Biochemist: The target is a YhcH/YjgK/YiaL family protein: MIIDKIENYSLYANLTERLAKGFEFIKNTDLFQIEPGTYEIDNKAVFAIVQDYDTKEIKDCILEGHTKYIDIQYVIEGTELMGVTTKKDQKVLTSDLDKDYTFYEGETAYLRLETGMFTVFFPDDLHRPCVQAGESSRVKKVVVKVQI

The starting minibinder is: MSEEYRRLMERNMRAAVRLINALMDLGDAAATDAFAALIRFAEELKGHPELLEGMVEELEEYVEEVERTGEATDRAVHRFVDRLEERYVKPAQ

Computed backbone of the complex, before any changes:
Amino acid sequence: MIIDKIENYSLYANLTERLAKGFEFIKNTDLFQIEPGTYEIDNKAVFAIVQDYDTKEIKDCILEGHTKYIDIQYVIEGTELMGVTTKKDQKVLTSDLDKDYTFYEGETAYLRLETGMFTVFFPDDLHRPCVQAGESSRVKKVVVKVQI
Amino acid sequence: MSEEYRRLMERNMRAAVRLINALMDLGDAAATDAFAALIRFAEELKGHPELLEGMVEELEEYVEEVERTGEATDRAVHRFVDRLEERYVKPAQ
Repeated sequence: MIIDKIENYSLYANLTERLAKGFEFIKNTDLFQIEPGTYEIDNKAVFAIVQDYDTKEIKDCILEGHTKYIDIQYVIEGTELMGVTTKKDQKVLTSDLDKDYTFYEGETAYLRLETGMFTVFFPDDLHRPCVQAGESSRVKKVVVKVQI
Repeated sequence: MSEEYRRLMERNMRAAVRLINALMDLGDAAATDAFAALIRFAEELKGHPELLEGMVEELEEYVEEVERTGEATDRAVHRFVDRLEERYVKPAQ
């Protein structure tokens, strides 16, 4: 799991060619003006999902993981808490391999993510996004899916 | 756990998964919120099989509509989830 500010992306970008393409998209796109939606970067190997949502209470946020794609999550604007834990023996609620998600029950520690910060989640990095930091607030975020 | 509750929870889970998959095809924003809420509602209705069944039937109808039209907004999904809570979960409290 990686958490950092975007200014430090070069420390991680060359871990794989596909991760580098993901960070290049984040750096070279006018993300403040981009509309929510899905954007191809390298066909299905690297693509971006731009999201705009209100944060929620913990009880309405789900713990999730992915096995086919790495997540680069970049906060374009706003603040959220991100629950995190390492995959171990958590109870699986549901899984869909074609959609590349598994939902879990489990305790998490919380990271504060703000405008200009990113995370990288590998398959064993379970995460609970969308948690409000105090009161509900708006978040604009891009999730770059990077195929393993 | 009663056999009736187990069957209703399985129906609830299948409908919640169908909804997530439809919402992810339209964008991810509402999918995880809706899933977390629907699981919590079904757990809170454990002692209320008639209310749980009514909620699951309404959810199944909503999911069929979303699948058929290919349309849902974050706001519309949140309104639907709020309506389920008001109609089924709060009366059980």

All structures and changes in binding here are predictions, not measurements.

The first candidate changes the binder's A to R at position 37 and I to Y at position 39. Does that improve, impair or maintain binding?

Structural biologist: It is predicted to improve it greatly. On helix 2, R37 rests against target D60, which alanine only grazed. Y39 reaches target L93 and hydrogen-bonds to E105, where isoleucine had no lasting contact. Either substitution may drive the gain, which comes despite binder D25 losing its salt bridge to target K99. This becomes the reference.

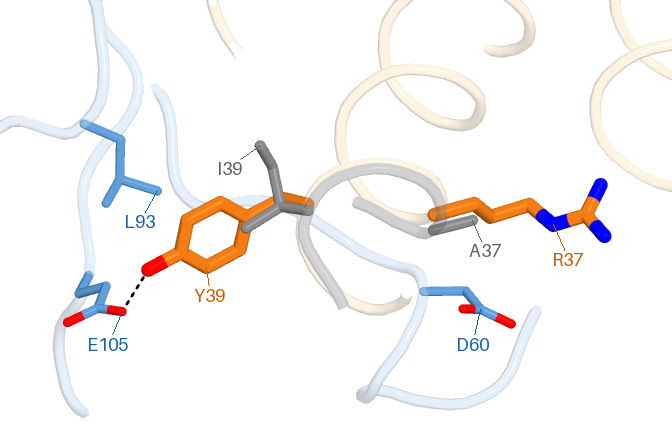
A to R at position 37 and I to Y at position 39, with old side chains gray, new ones orange, and target D60, L93 and E105 blue. The close-ups each come from a single predicted structure, whose polar contacts are dashed; some don't hold up in repeat predictions, and the text doesn't count them.

Biochemist: If the reference acquires D to T at position 33, which way does binding move?

Structural biologist: Upward, in the prediction. This helix 2 residue gives up a salt bridge with target K56 but stays against it and adds contact with target C130. Threonine's methyl group may suit that spot better than a charge. T33 is carried forward.

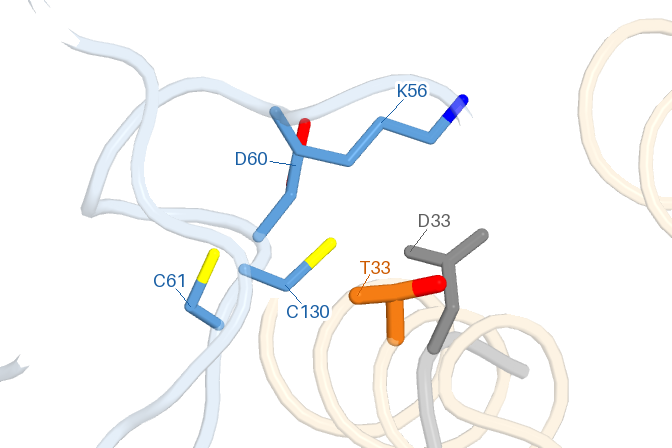
D to T at position 33, with target K56, D60, C61 and C130.

Biochemist: Does E to Q at position 43, with E to D at position 64, tend to improve or spoil binding?

Structural biologist: Neither, as modelled. Q43 on helix 2 removes a negative charge near target E105 but hardly reaches that residue, and position 64 on helix 3 stays out of the interface. The reference stands.

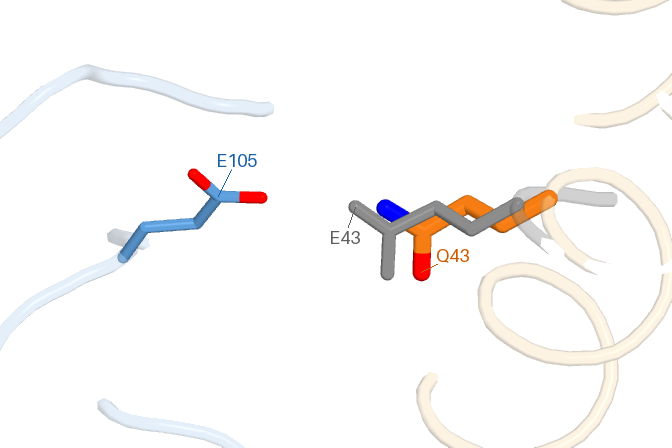
E to Q at position 43, with target E105.

Biochemist: Is the candidate with R to I at position 37 and Y to K at position 39 the better binder?

Structural biologist: No, it is predicted to be far worse. These positions let go of target D60, L93 and E105, and the binder shifts on the target. That suggests the pair helps anchor helix 2, and the reference keeps both.

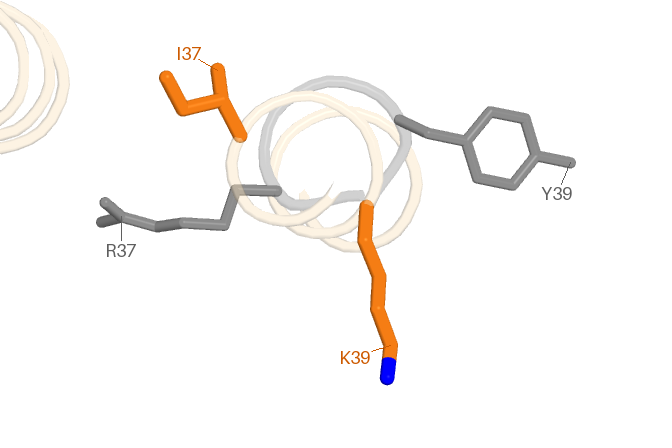
R to I at position 37 and Y to K at position 39, with the old binder overlaid on the new pose.

Biochemist: Could I to V at position 20 give a tighter hold?

Structural biologist: No, the predicted hold stays similar. From helix 1, valine meets target Y101 and F103 as isoleucine does, so the extra carbon seems dispensable. The reference is unchanged.

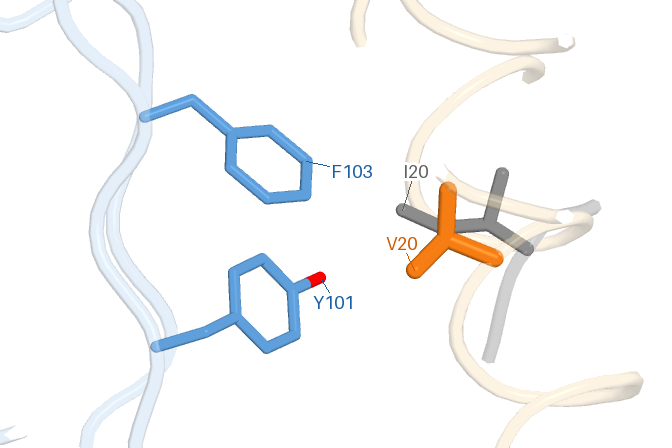
I to V at position 20, with target Y101 and F103.

Biochemist: Would you expect I to F at position 20, with A to F at position 36, to loosen the hold?

Structural biologist: Yes, I expect it to loosen greatly. F20 keeps the same aromatic partners, while F36 on helix 2 adds target K59 to D60, C61 and I62. Binder R75 gains salt bridges, but hydrogen bonds from binder N21 to target D96 and from the binder's A29 backbone to target Q51 disappear. Either ring may be too bulky for the fit, and neither is kept.

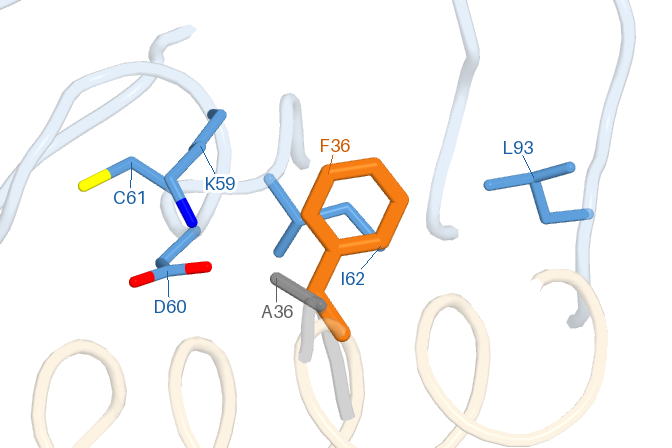
A to F at position 36, with target K59, D60, C61, I62 and L93.

Biochemist: Estimate the effect of N to D at position 21 with M to K at position 24.

Structural biologist: They likely impair predicted binding. On helix 1, N21 hydrogen-bonds to target D96 and Y101. Aspartate loses those bonds and sets a like charge beside D96. Position 24 has no stable contact in either model, so D21 is the likelier cause, though it is not isolated. The reference stays.

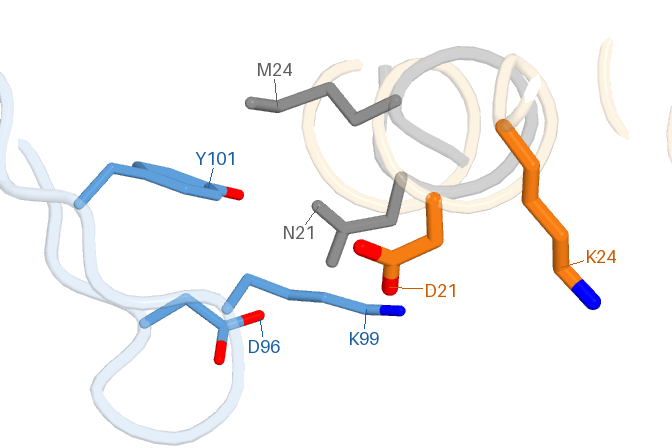
N to D at position 21 and M to K at position 24, with target D96, K99 and Y101.

Biochemist: Suppose the reference takes R to Q at position 37 and R to D at position 40. Where does binding go?

Structural biologist: Sharply downward, by prediction. In the reference, both helix 2 arginines touch target D60, R40 through a salt bridge. The candidate cannot be placed reliably, so its contacts are unknown, but removing positive charges and adding an acid near D60 is plausibly unfavorable. The arginines remain.

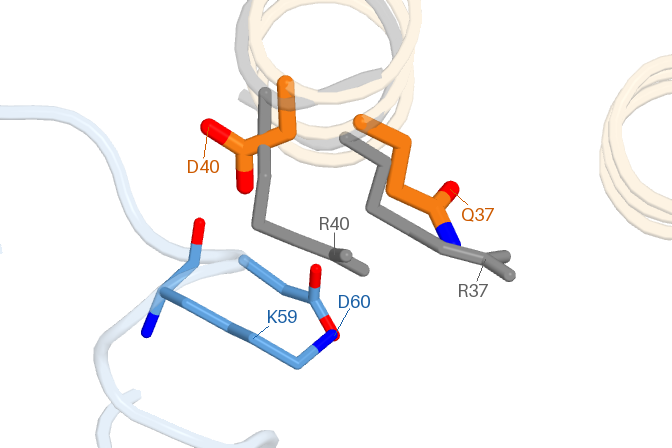
R to Q at position 37 and R to D at position 40, with target K59 and D60.

Biochemist: Is D to L at position 28 predicted to make a better binder?

Structural biologist: Yes, predicted better. Either loop residue only brushes target Q51, so the local contacts don't explain it. Elsewhere, binder F35 and H78 pick up target L93 and K56 respectively, while the binder's A29 backbone loses its bond to Q51. L28 joins the reference.

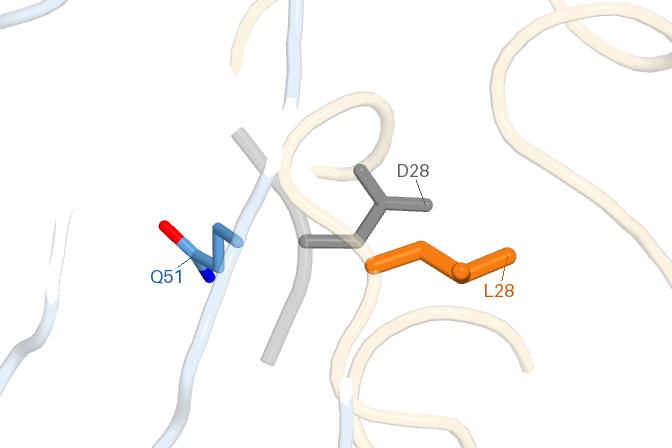
D to L at position 28, with target Q51.

Biochemist: Could D to F at position 25 tighten the hold?

Structural biologist: No, the modelled hold is much looser. In the current reference, D25 on helix 1 forms a salt bridge with target K99. Phenylalanine finds no steady partner, the binder moves, and contacts with target L93, T94 and D96 are lost. The damage seems to extend beyond the charge pair. D25 stays.

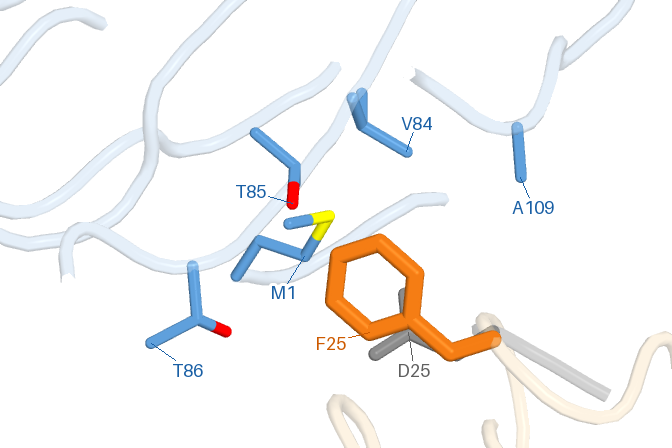
D to F at position 25, with the old binder overlaid on the new pose and target M1, V84, T85, T86 and A109.

Biochemist: Would M to V at position 24, with F to V at position 35, loosen the hold?

Structural biologist: Yes, a large loosening is predicted. V24 keeps target Y101 and adds K99. On helix 2, F35 spans target I62, L93, T94 and F103, whereas valine reaches only I62 and F103. Binder Y39 also loses its partners. The missing ring probably matters, though position 24 may contribute. Both substitutions are dropped.

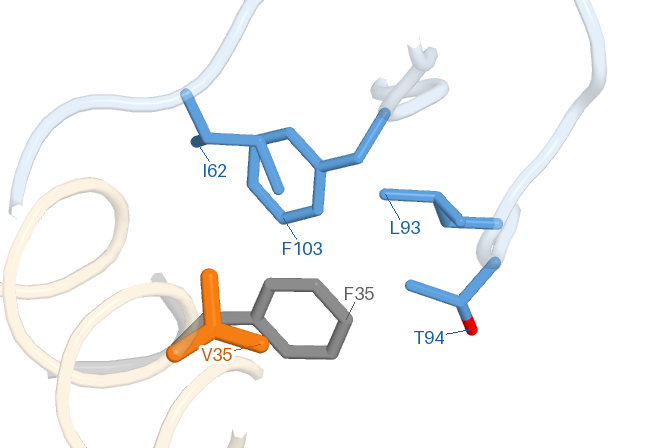
F to V at position 35, with target I62, L93, T94 and F103.

Biochemist: What is your estimate for N to E at position 21 with D to L at position 25?

Structural biologist: Impaired binding is expected. E21 still hydrogen-bonds to target Y101 and takes over the salt bridge to target K99 that L25 cannot make. However, it trades the bond to target D96 for likely repulsion, as aspartate did. The reference is retained.

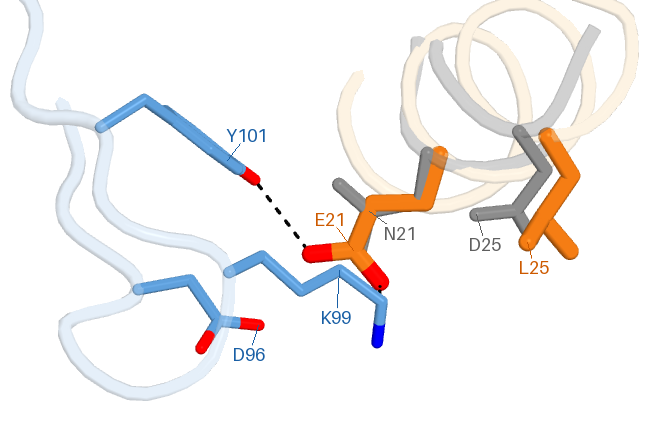
N to E at position 21 and D to L at position 25, with target D96, K99 and Y101.

Biochemist: With V to P at position 17 and D to E at position 25, which direction would binding move?

Structural biologist: Downward, the prediction says. E25 preserves the bridge to target K99, but proline only skims target T94, where valine sat firmly. Proline also lacks a backbone hydrogen-bond donor and may distort helix 1, making it the stronger suspect. Neither goes forward.

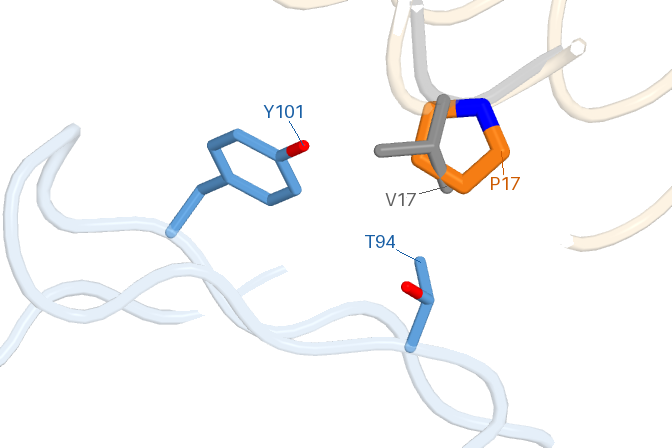
V to P at position 17, with target T94 and Y101.

Biochemist: Does I to V at position 20, with H to D at position 78, tend to help or spoil binding?

Structural biologist: It tends to help, as computed. V20 keeps target Y101 and F103. On helix 4, D78 turns simple contact with target K56 into a salt bridge, despite lying near target D54. Binder D74 also meets target Y53, and binder R75 pairs with target D52. Since V20 alone made little difference in an earlier reference, D78 probably supplies the gain. Both enter the reference.

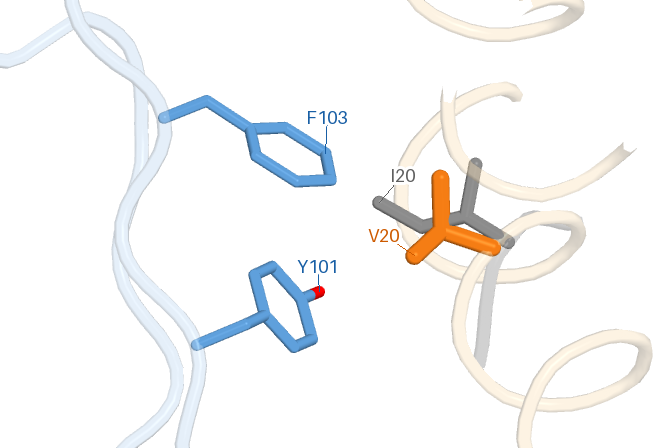
I to V at position 20, with target Y101 and F103.

Biochemist: Is the candidate with A to I at position 29 the better binder?

Structural biologist: No, it is predicted to be comparable. At the start of helix 2, isoleucine keeps target Y53 and adds P129 and C130, while binder Y39 slips off target L93. The changes may offset each other. A29 remains.

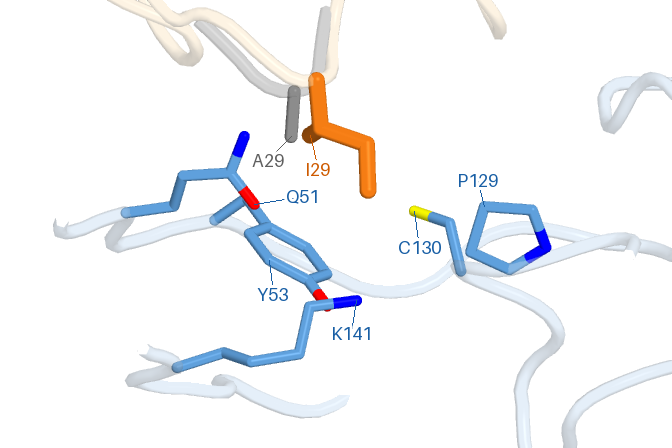
A to I at position 29, with target Y53, P129 and C130.

Biochemist: Could F to L at position 35 give a tighter hold?

Structural biologist: No, a looser one is predicted. Like valine, leucine keeps target I62 and F103 but misses L93 and T94, and binder N21, A36 and Y39 lose contacts too. This single substitution suggests that the site needs the ring's reach as well as its hydrophobicity. F35 stays.

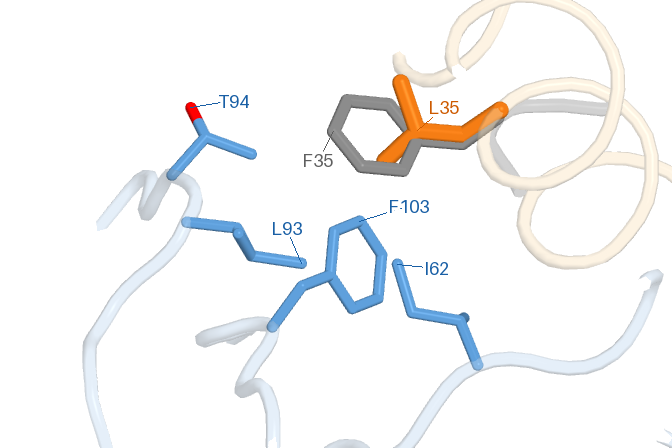
F to L at position 35, with target I62, L93, T94 and F103.

Biochemist: Would you expect A to W at position 36, with R to E at position 37, to loosen the hold?

Structural biologist: Yes, the computed hold loosens. W36 hydrogen-bonds to the backbone of target K59 and reaches target L93, which binder F35 and Y39 no longer touch. E37 gains a salt bridge to target K56 but replaces arginine's bridge to target D60 with a like charge. Crowding, repulsion or both could be responsible. The reference stands.

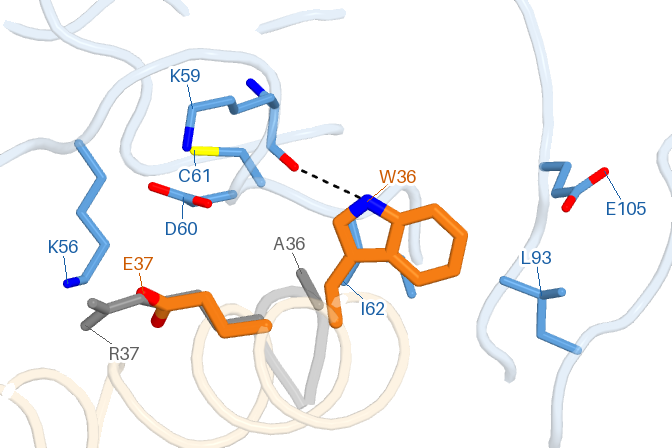
A to W at position 36 and R to E at position 37, with target K56, K59, D60, I62 and L93.

Biochemist: Which design ranks highest overall?

Structural biologist: The one carrying V20, L28, T33, R37, Y39 and D78. It has a confidently modelled interface and is predicted to bind far better than the start: MSEEYRRLMERNMRAAVRLVNALMDLGLAAATTAFARLYRFAEELKGHPELLEGMVEELEEYVEEVERTGEATDRAVDRFVDRLEERYVKPAQ

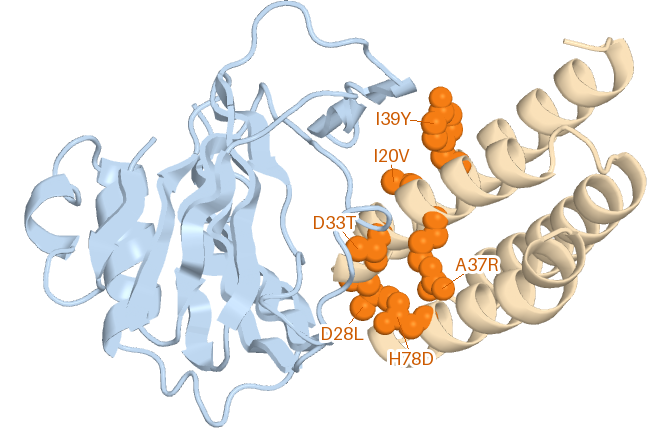
The whole complex, with the target pale blue, the binder pale orange and side chains that differ from the start as orange spheres.

Biochemist: What does this target want from a binder?

Structural biologist: The predictions favor a hydrophobic center, with binder F35 spread across target I62, L93, T94 and F103, and valine or isoleucine at position 20 against target Y101 and F103.

Around it, they favor matched polar groups: arginines at 37 and 40 for target D60, tyrosine at 39 for target L93 and E105, a neutral amide at 21 for target D96 and Y101, and aspartates at 25 and 78 for target K99 and K56. Threonine at 33 and leucine at 28 are each preferred to aspartate.

They disfavor a smaller side chain at 35 and phenylalanine at 25. Judging from paired substitutions only, they also argue against large rings at 36, proline at 17, and acids facing target D60 or D96.